Student: The target is a PqqD family protein from the Asgard group: MDLDVRPIHSGQRVGLELSRRQIVLKNEEGDTKEVAPLVYVVWRKCNSENTVNDLIEYCVDRTRKSKEFISGIVFDILKDLKNTGFLEY

The starting nanobody, numbered sequentially, is: QVQLVESGGGLVQAGGSLRLSCAASGYTFSIASMGWYRQAPGKERELVAGIDFFFDTTYYADSVKGRFTISRDNAKNTVYLQMNSLKPEDTAVYYCAARGVTVNGERYWGQGTQVTVSS

Predicted complex (target, then binder):
Amino acid sequence: MDLDVRPIHSGQRVGLELSRRQIVLKNEEGDTKEVAPLVYVVWRKCNSENTVNDLIEYCVDRTRKSKEFISGIVFDILKDLKNTGFLEY
Amino acid sequence: QVQLVESGGGLVQAGGSLRLSCAASGYTFSIASMGWYRQAPGKERELVAGIDFFFDTTYYADSVKGRFTISRDNAKNTVYLQMNSLKPEDTAVYYCAARGVTVNGERYWGQGTQVTVSS
């Protein structure tokens, strides 16, 4: 994946239940999906200004996990969000 | 795909303790969180405790705070639920659950383990 790409999210957060850790996104096709907190953080920061590298560095800082591990996770999240209509790049 | 294997349920007297274990196997690279739910007869399944694997945060249902502790073995994708000061109202089938990092990431469920607290 090209680290200089600047993804932009599609859809809206339609639910947040803090006591249940439920974060729900809705895409423009009307699909709703519950997502893990890291998935939400990545999706929210896809604002056409952050590069993929910026997303990786942010997630490394917030999780304190290795860059190698987090890069793989972020790539998987970005691909899945695009394939399911929550992201473009 | 992820498989969850639970252990540690059983019969215990009120005021006693149990420790539940849940080990995840399979494609565990993408697990974002694990936790425990419970379901008593005639009631809906409810969250008991969970832990997020990326942010290392824990969360608990109000009814168990101060009595139950969730922890993980960082090396094994295994979570534990230490249940202290058990009450008859804690009687339920306890289910291990895991959530992946994909949008279609299904919540994976164990088969459940019975916890019975006698008075």

Tutor: All structures and outcomes here come from computer prediction, and none is confirmed by experiment.

Student: What happens with binder phenylalanine 54 to tryptophan, aspartate 56 to tryptophan, threonine 102 to asparagine and arginine 107 to asparagine?

Tutor: In CDR2, Phe54 rests on target Leu38, Phe69, Ile70 and Ile73, and Asp56 pairs with target Lys65. In CDR3, Thr102 meets target Asp80, and Arg107 pairs with target Glu34. Predicted affinity falls sharply. No reliable pose emerges, perhaps because bulk is added while both salt bridges go. The start remains our reference.

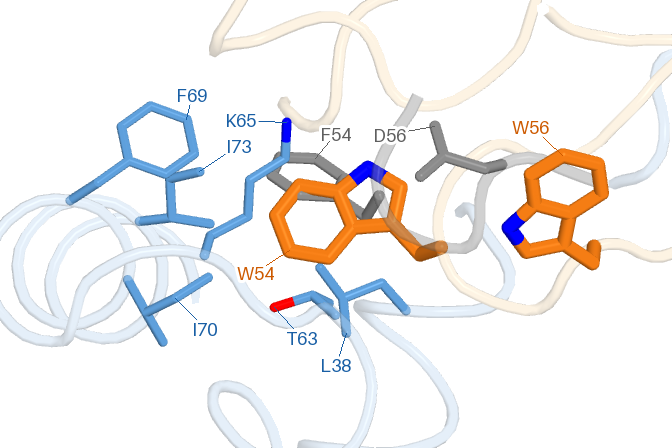
Phenylalanine 54 and aspartate 56 to tryptophan near target Leu38 and Lys65, with old side chains gray, new ones orange and target residues blue. Dashes in these pictures mark polar contacts in a single prediction; the discussion ignores those that don't recur across predictions.

Student: And phenylalanine 29 to alanine with phenylalanine 55 to tryptophan?

Tutor: Phe29, in CDR1, grazes target Phe69 and Ile73; Phe55 lies against target Pro37, Leu38, Arg62 and Thr63. The calculation strongly disfavors the pair. Placement is uncertain; tryptophan may fit poorly, or alanine may undersupport its loop.

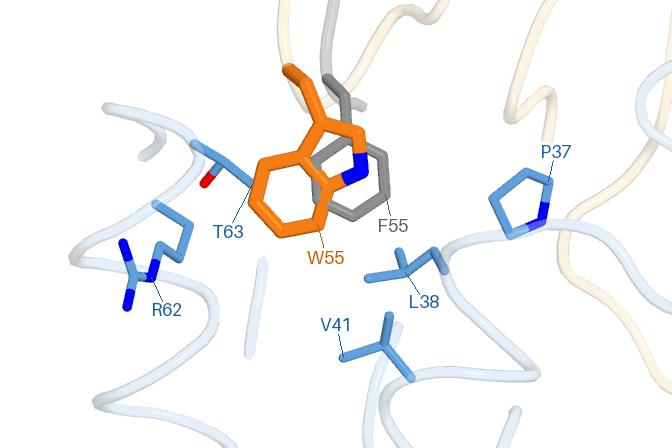
Phenylalanine 55 to tryptophan near target Pro37 and Leu38.

Student: What about phenylalanine 55 to isoleucine, threonine 57 to valine, threonine 102 to arginine and arginine 107 to valine?

Tutor: Thr57 skims target Arg21; the others hold the contacts just described. The predicted loss is large, with no dependable pose. Isoleucine may not replace a flat ring.

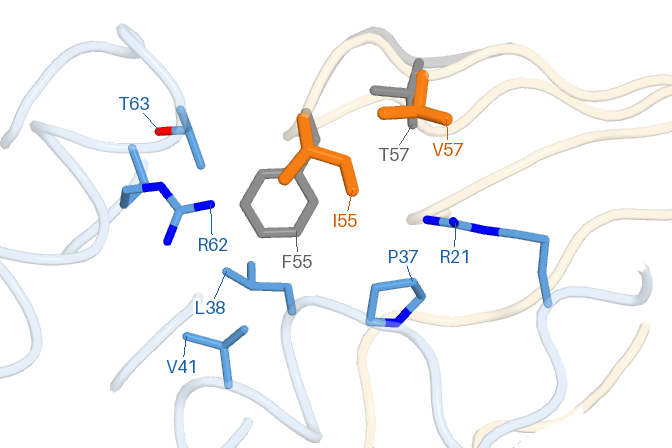
Phenylalanine 55 to isoleucine and threonine 57 to valine, overlaid on the reference pose near target Leu38 and Arg21.

Student: Phenylalanine 53 to tyrosine, phenylalanine 54 to histidine, threonine 57 to serine and arginine 107 to aspartate?

Tutor: Phe53 brushes target Lys65, while Phe54 covers the hydrophobic patch. Binding is predicted to weaken greatly. The pose is unresolved; histidine may be too polar, and aspartate could repel target Glu34.

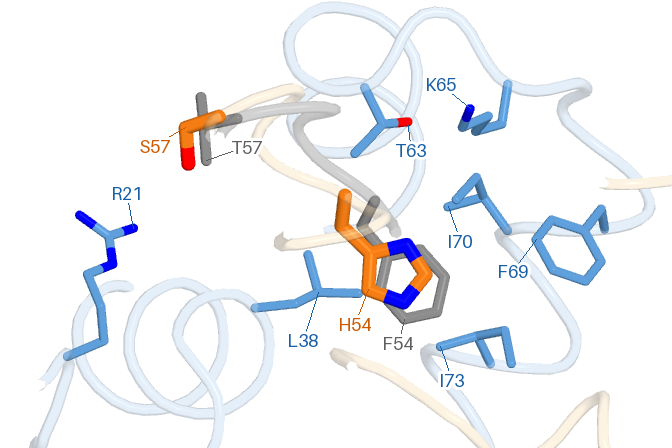
Phenylalanine 54 to histidine and threonine 57 to serine, overlaid on the reference pose near target Phe69 and Arg21.

Student: How about phenylalanine 29 to isoleucine, arginine 99 to tyrosine, valine 101 to methionine and arginine 107 to histidine?

Tutor: Arg99 lies on target Ala36 and, like Arg107, pairs with target Glu34; Val101 touches target Ile77. This is expected to reduce affinity. Met101 reaches more hydrophobic surface, but the pose shifts, Tyr99 moves to target Arg20, and the salt bridges to Glu34 and Lys65 vanish, probably outweighing that packing.

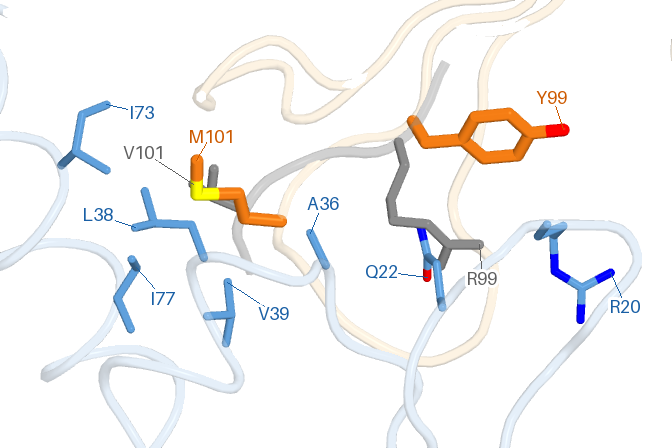
Valine 101 to methionine and arginine 99 to tyrosine near target Ile77 and Arg20.

Student: Arginine 99 to leucine with asparagine 104 to serine?

Tutor: Arg99 pairs with target Glu34, and Asn104 hydrogen-bonds to target Lys33. Predicted affinity rises, making this the reference. Leu99 nestles against target Glu34, Val35 and Ala36, while Ser104 hydrogen-bonds to target Asp80 through backbone and side chain. Either could help, and with Arg107 retained, a second Glu34 partner seems dispensable.

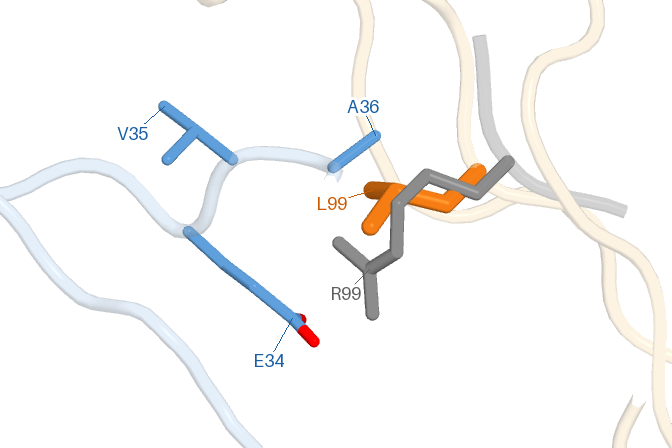
Arginine 99 to leucine near target Glu34, Val35 and Ala36.

Student: Phenylalanine 29 to tyrosine, phenylalanine 55 to tyrosine, tyrosine 59 to arginine and leucine 99 to phenylalanine?

Tutor: Phe29 grazes target Ile73, Phe55 now also touches target Val41, Tyr59 leans on target Arg21, and Leu99 covers target Glu34 through Ala36. The calculation disfavors this design. Tyr55 trades Val41 for Arg62, Arg59 bonds to Arg21's backbone, and binder Phe54 loses Ile70. These modest changes leave the cause unclear.

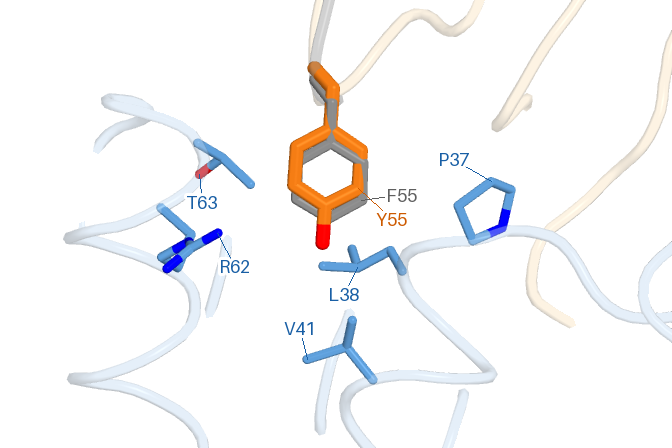
Phenylalanine 55 to tyrosine near target Val41 and Arg62.

Student: Phenylalanine 29 to leucine, valine 101 to threonine, threonine 102 to valine and serine 104 to proline?

Tutor: Phe29 and Val101 meet target Ile73; Thr102 and Ser104 meet target Asp80. A steep predicted loss follows, without a trustworthy pose. Proline cannot donate serine's hydrogen bonds, one plausible cause.

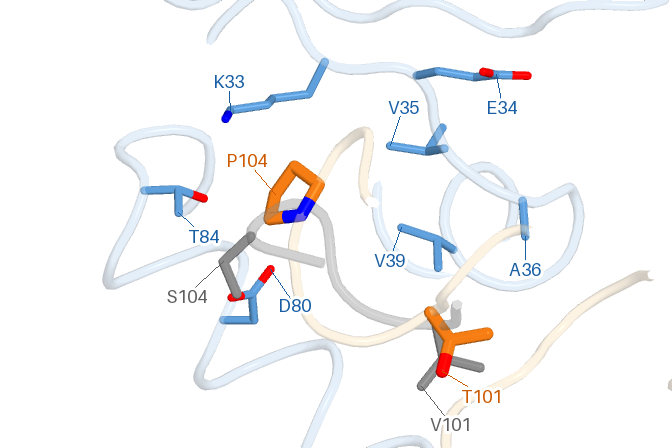
Serine 104 to proline and valine 101 to threonine, overlaid on the reference pose near target Asp80 and Val39.

Student: What of aspartate 56 to lysine, tyrosine 59 to phenylalanine, glycine 100 to asparagine and arginine 107 to asparagine?

Tutor: Asp56 currently lacks a steady partner, Tyr59 touches target Arg21, Gly100 skims target Ala36, and Arg107 holds target Glu34. This is expected to reduce affinity greatly. No pose is convincing; removing Glu34's remaining salt bridge may contribute.

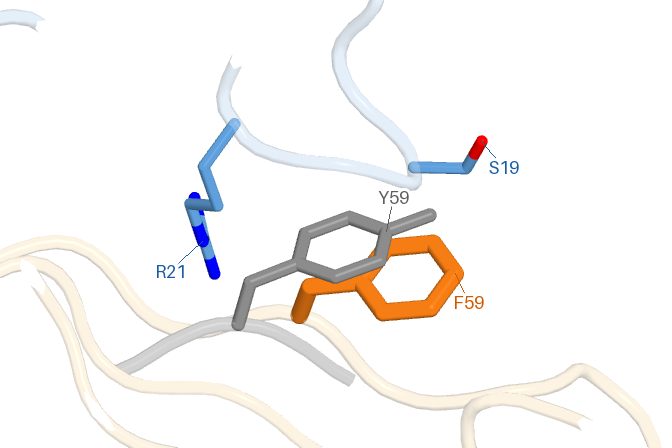
Tyrosine 59 to phenylalanine near target Ser19 and Arg21.

Student: Alanine 32 to serine with leucine 99 to phenylalanine?

Tutor: Both sit by target Ala36, Ala32 only lightly. Predicted affinity drops far. Ser32 keeps that light touch, but Phe99 leaves Glu34 through Ala36 and just grazes target Gln22. Phenylalanine held those contacts earlier, so its fit seems to depend on its surroundings.

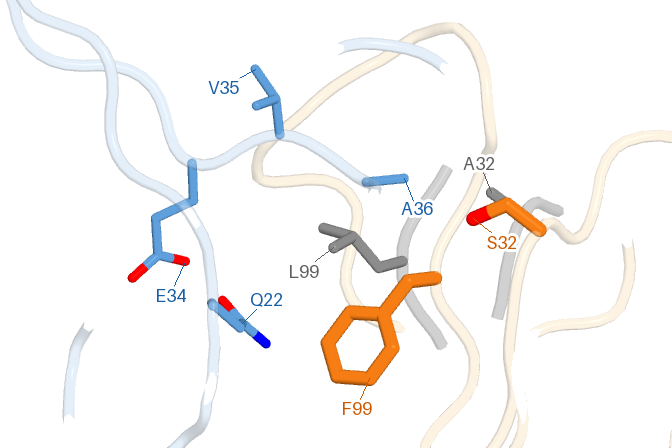
Leucine 99 to phenylalanine and alanine 32 to serine near target Gln22 and Ala36.

Student: Phenylalanine 54 to isoleucine with threonine 58 to asparagine?

Tutor: Phe54 spans the hydrophobic patch; Thr58 brushes target Arg21. Binding is predicted to weaken. Asn58 loses touch, and Ile54 reaches only target Leu38 and Thr63, apparently too short for Phe69, Ile70 and Ile73.

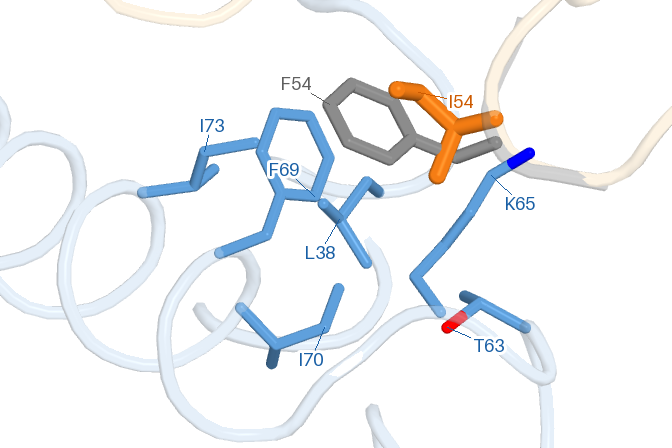
Phenylalanine 54 to isoleucine near target Leu38 and Phe69.

Student: Phenylalanine 55 to serine with serine 104 to glutamate?

Tutor: Phe55 covers target Pro37 and Leu38; Ser104 bonds to target Asp80. The pair is heavily disfavored by the calculation. No pose is secure, plausibly because serine sheds packing and glutamate repels Asp80.

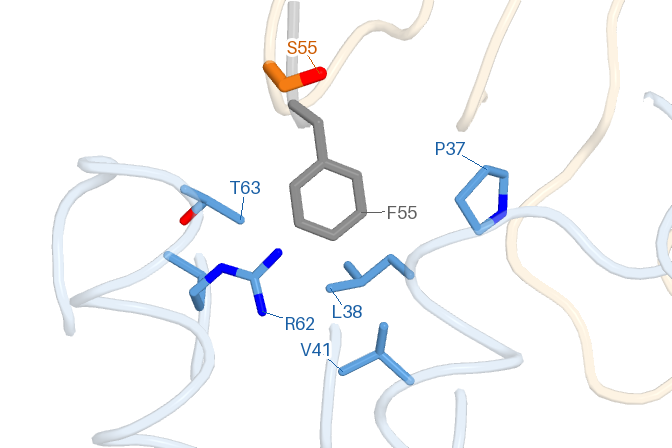
Phenylalanine 55 to serine, overlaid on the reference pose near target Pro37 and Leu38.

Student: Phenylalanine 29 to leucine, phenylalanine 54 to proline, tyrosine 59 to arginine and threonine 102 to isoleucine?

Tutor: They touch target Ile73, the hydrophobic patch, Arg21 and Asp80, respectively. Predicted affinity plunges, and placement is uncertain. Proline removes the ring's broad coverage and may distort CDR2.

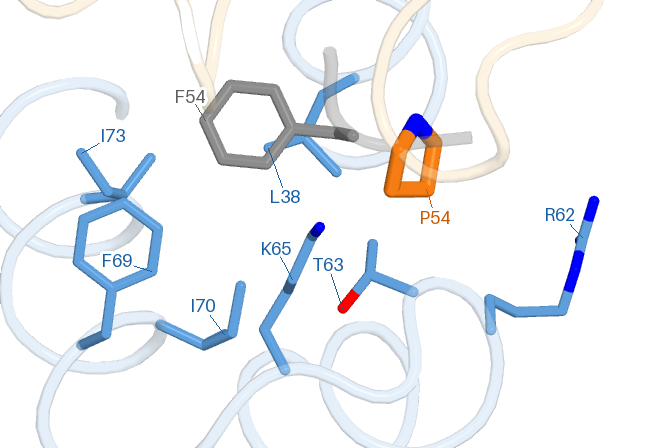
Phenylalanine 54 to proline, overlaid on the reference pose near target Phe69 and Ile73.

Student: Serine 30 to asparagine, valine 101 to leucine, threonine 102 to glutamine and glutamate 106 to glycine?

Tutor: Ser30 and Glu106 have no steady partners; Val101 touches target Ile73, and Thr102 target Asp80. This brings a predicted gain and becomes the reference. Leu101 spans target Leu38, Val39, Ile73 and Ile77, while Gln102 only skims Asp80 and Ser104 loses its side-chain bond there. Leucine's longer reach is the likeliest explanation, though it is not tested alone.

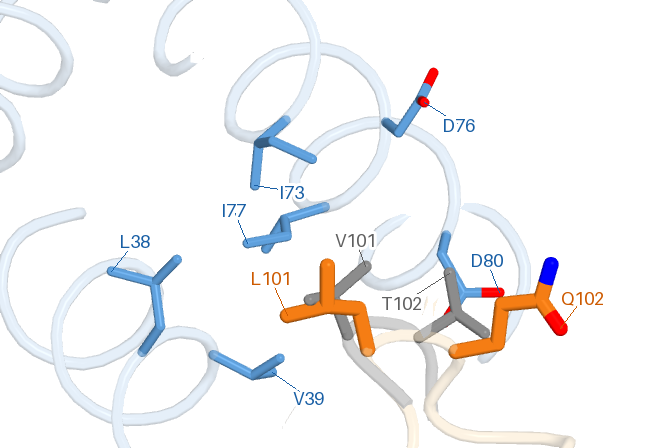
Valine 101 to leucine and threonine 102 to glutamine near target Ile77 and Asp80.

Student: Tyrosine 59 to tryptophan with leucine 101 to tyrosine?

Tutor: Tyr59 rests on target Arg21, and Leu101 between the target's helices. The calculation disfavors the pair. Both new rings keep the same partners, though binder Phe55 loses target Arg62. The contacts offer no clear explanation.

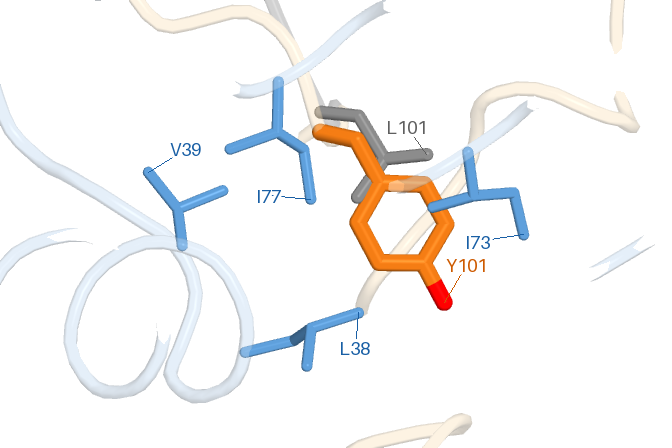
Leucine 101 to tyrosine near target Leu38, Val39, Ile73 and Ile77.

Student: Phenylalanine 55 to serine with aspartate 56 to arginine?

Tutor: Phe55 lies on target Pro37, Leu38, Arg62 and Thr63; Asp56 again pairs with target Lys65. The predicted loss is severe. Ser55 makes no lasting contact, and Arg56's bond to Thr63's backbone apparently cannot offset the lost packing and salt bridge.

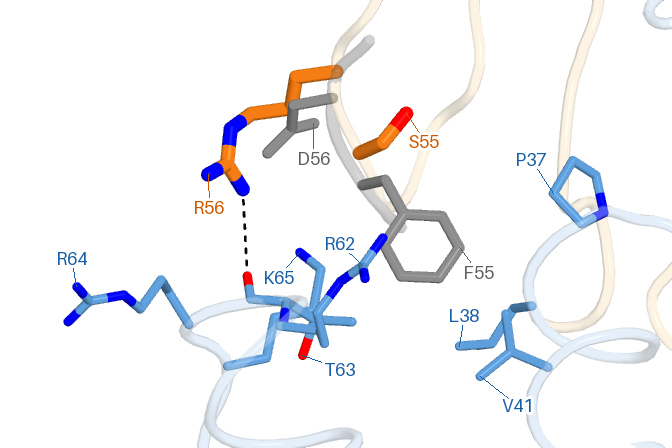
Phenylalanine 55 to serine and aspartate 56 to arginine near target Thr63 and Lys65.

Student: Phenylalanine 53 to tyrosine, phenylalanine 54 to tryptophan, leucine 99 to asparagine and glycine 100 to isoleucine?

Tutor: Phe53 brushes target Lys65, Phe54 covers the patch, Leu99 meets target Glu34 and Ala36, and Gly100 skims Ala36. Binding is predicted to weaken markedly. Trp54 adds target Thr63 and Ile70, but Asn99 scarcely touches anything, so lost packing there may dominate.

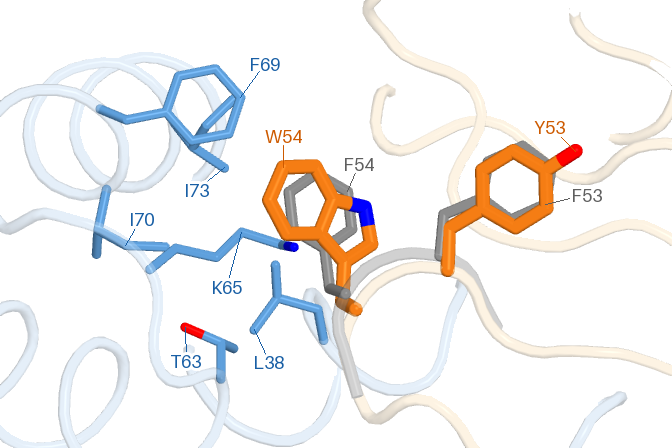
Phenylalanine 54 to tryptophan and phenylalanine 53 to tyrosine near target Ile70 and Lys65.

Student: Phenylalanine 55 to glutamate, leucine 99 to isoleucine, leucine 101 to valine and arginine 107 to glutamine?

Tutor: The first three pack around target Ala36 through Val39, and Arg107 pairs with target Glu34. Predicted affinity falls steeply, with no credible pose. A charge against target Leu38 and a shorter residue 101 probably both cost.

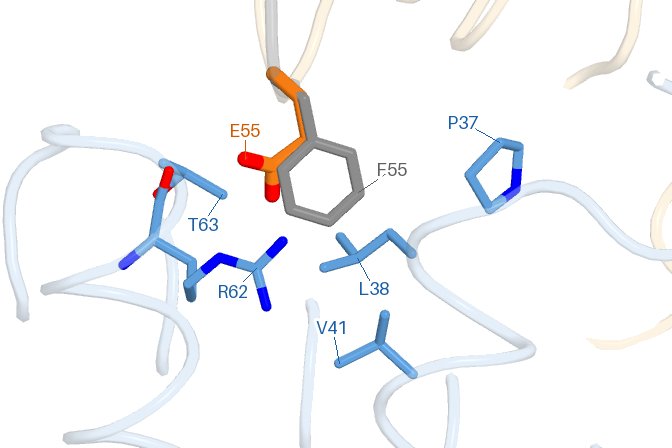
Phenylalanine 55 to glutamate, overlaid on the reference pose near target Pro37 and Leu38.

Student: Aspartate 56 to glutamine, tyrosine 59 to glutamate, leucine 99 to methionine and glutamine 102 to aspartate?

Tutor: They meet target Lys65, Arg21, Glu34 and Asp80, respectively. This is expected to reduce affinity substantially. The pose is undetermined; a salt bridge goes, and Asp102 may repel Asp80.

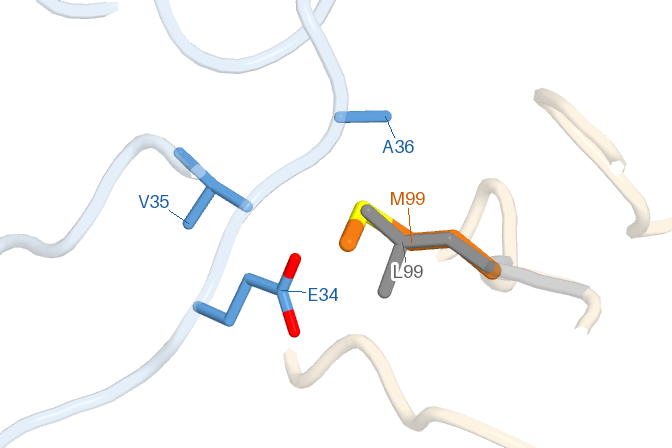
Leucine 99 to methionine, overlaid on the reference pose near target Glu34 and Ala36.

Student: Which design is best overall, and what does this target want?

Tutor: The best carries Asn30, Leu99, Leu101, Gln102, Ser104 and Gly106, a large predicted gain over the start, with a moderately confident interface: QVQLVESGGGLVQAGGSLRLSCAASGYTFNIASMGWYRQAPGKERELVAGIDFFFDTTYYADSVKGRFTISRDNAKNTVYLQMNSLKPEDTAVYYCAALGLQVSGGRYWGQGTQVTVSS

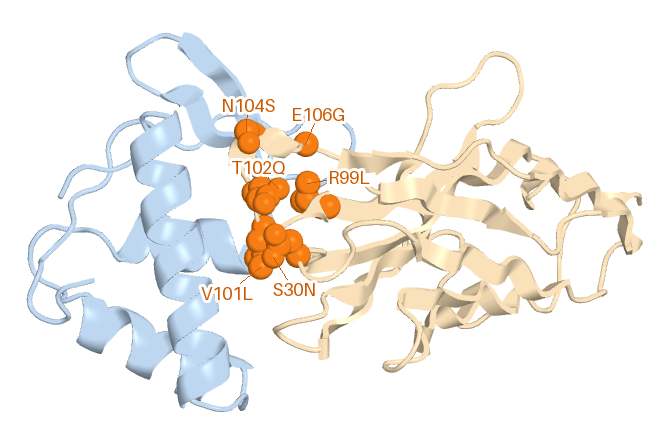
The final complex, target pale blue and binder pale orange, with side chains that differ from the start as orange spheres.

Tutor: The predictions favor a hydrophobic center: binder Phe54 and Phe55 over target Pro37, Leu38, Phe69 and Ile73, Leu101 reaching target Val39 and Ile77, and Leu99 against target Glu34 and Ala36. Around it, binder Asp56 and Arg107 pair with target Lys65 and Glu34, Tyr59 rests on target Arg21, and Val103 makes a backbone hydrogen bond to target Asp80.

They disfavor designs that replace either phenylalanine, put rings at 99 or 101, remove Arg107, or bring acidic side chains near target Asp80. Since substitutions always come in groups, each preference is an inference.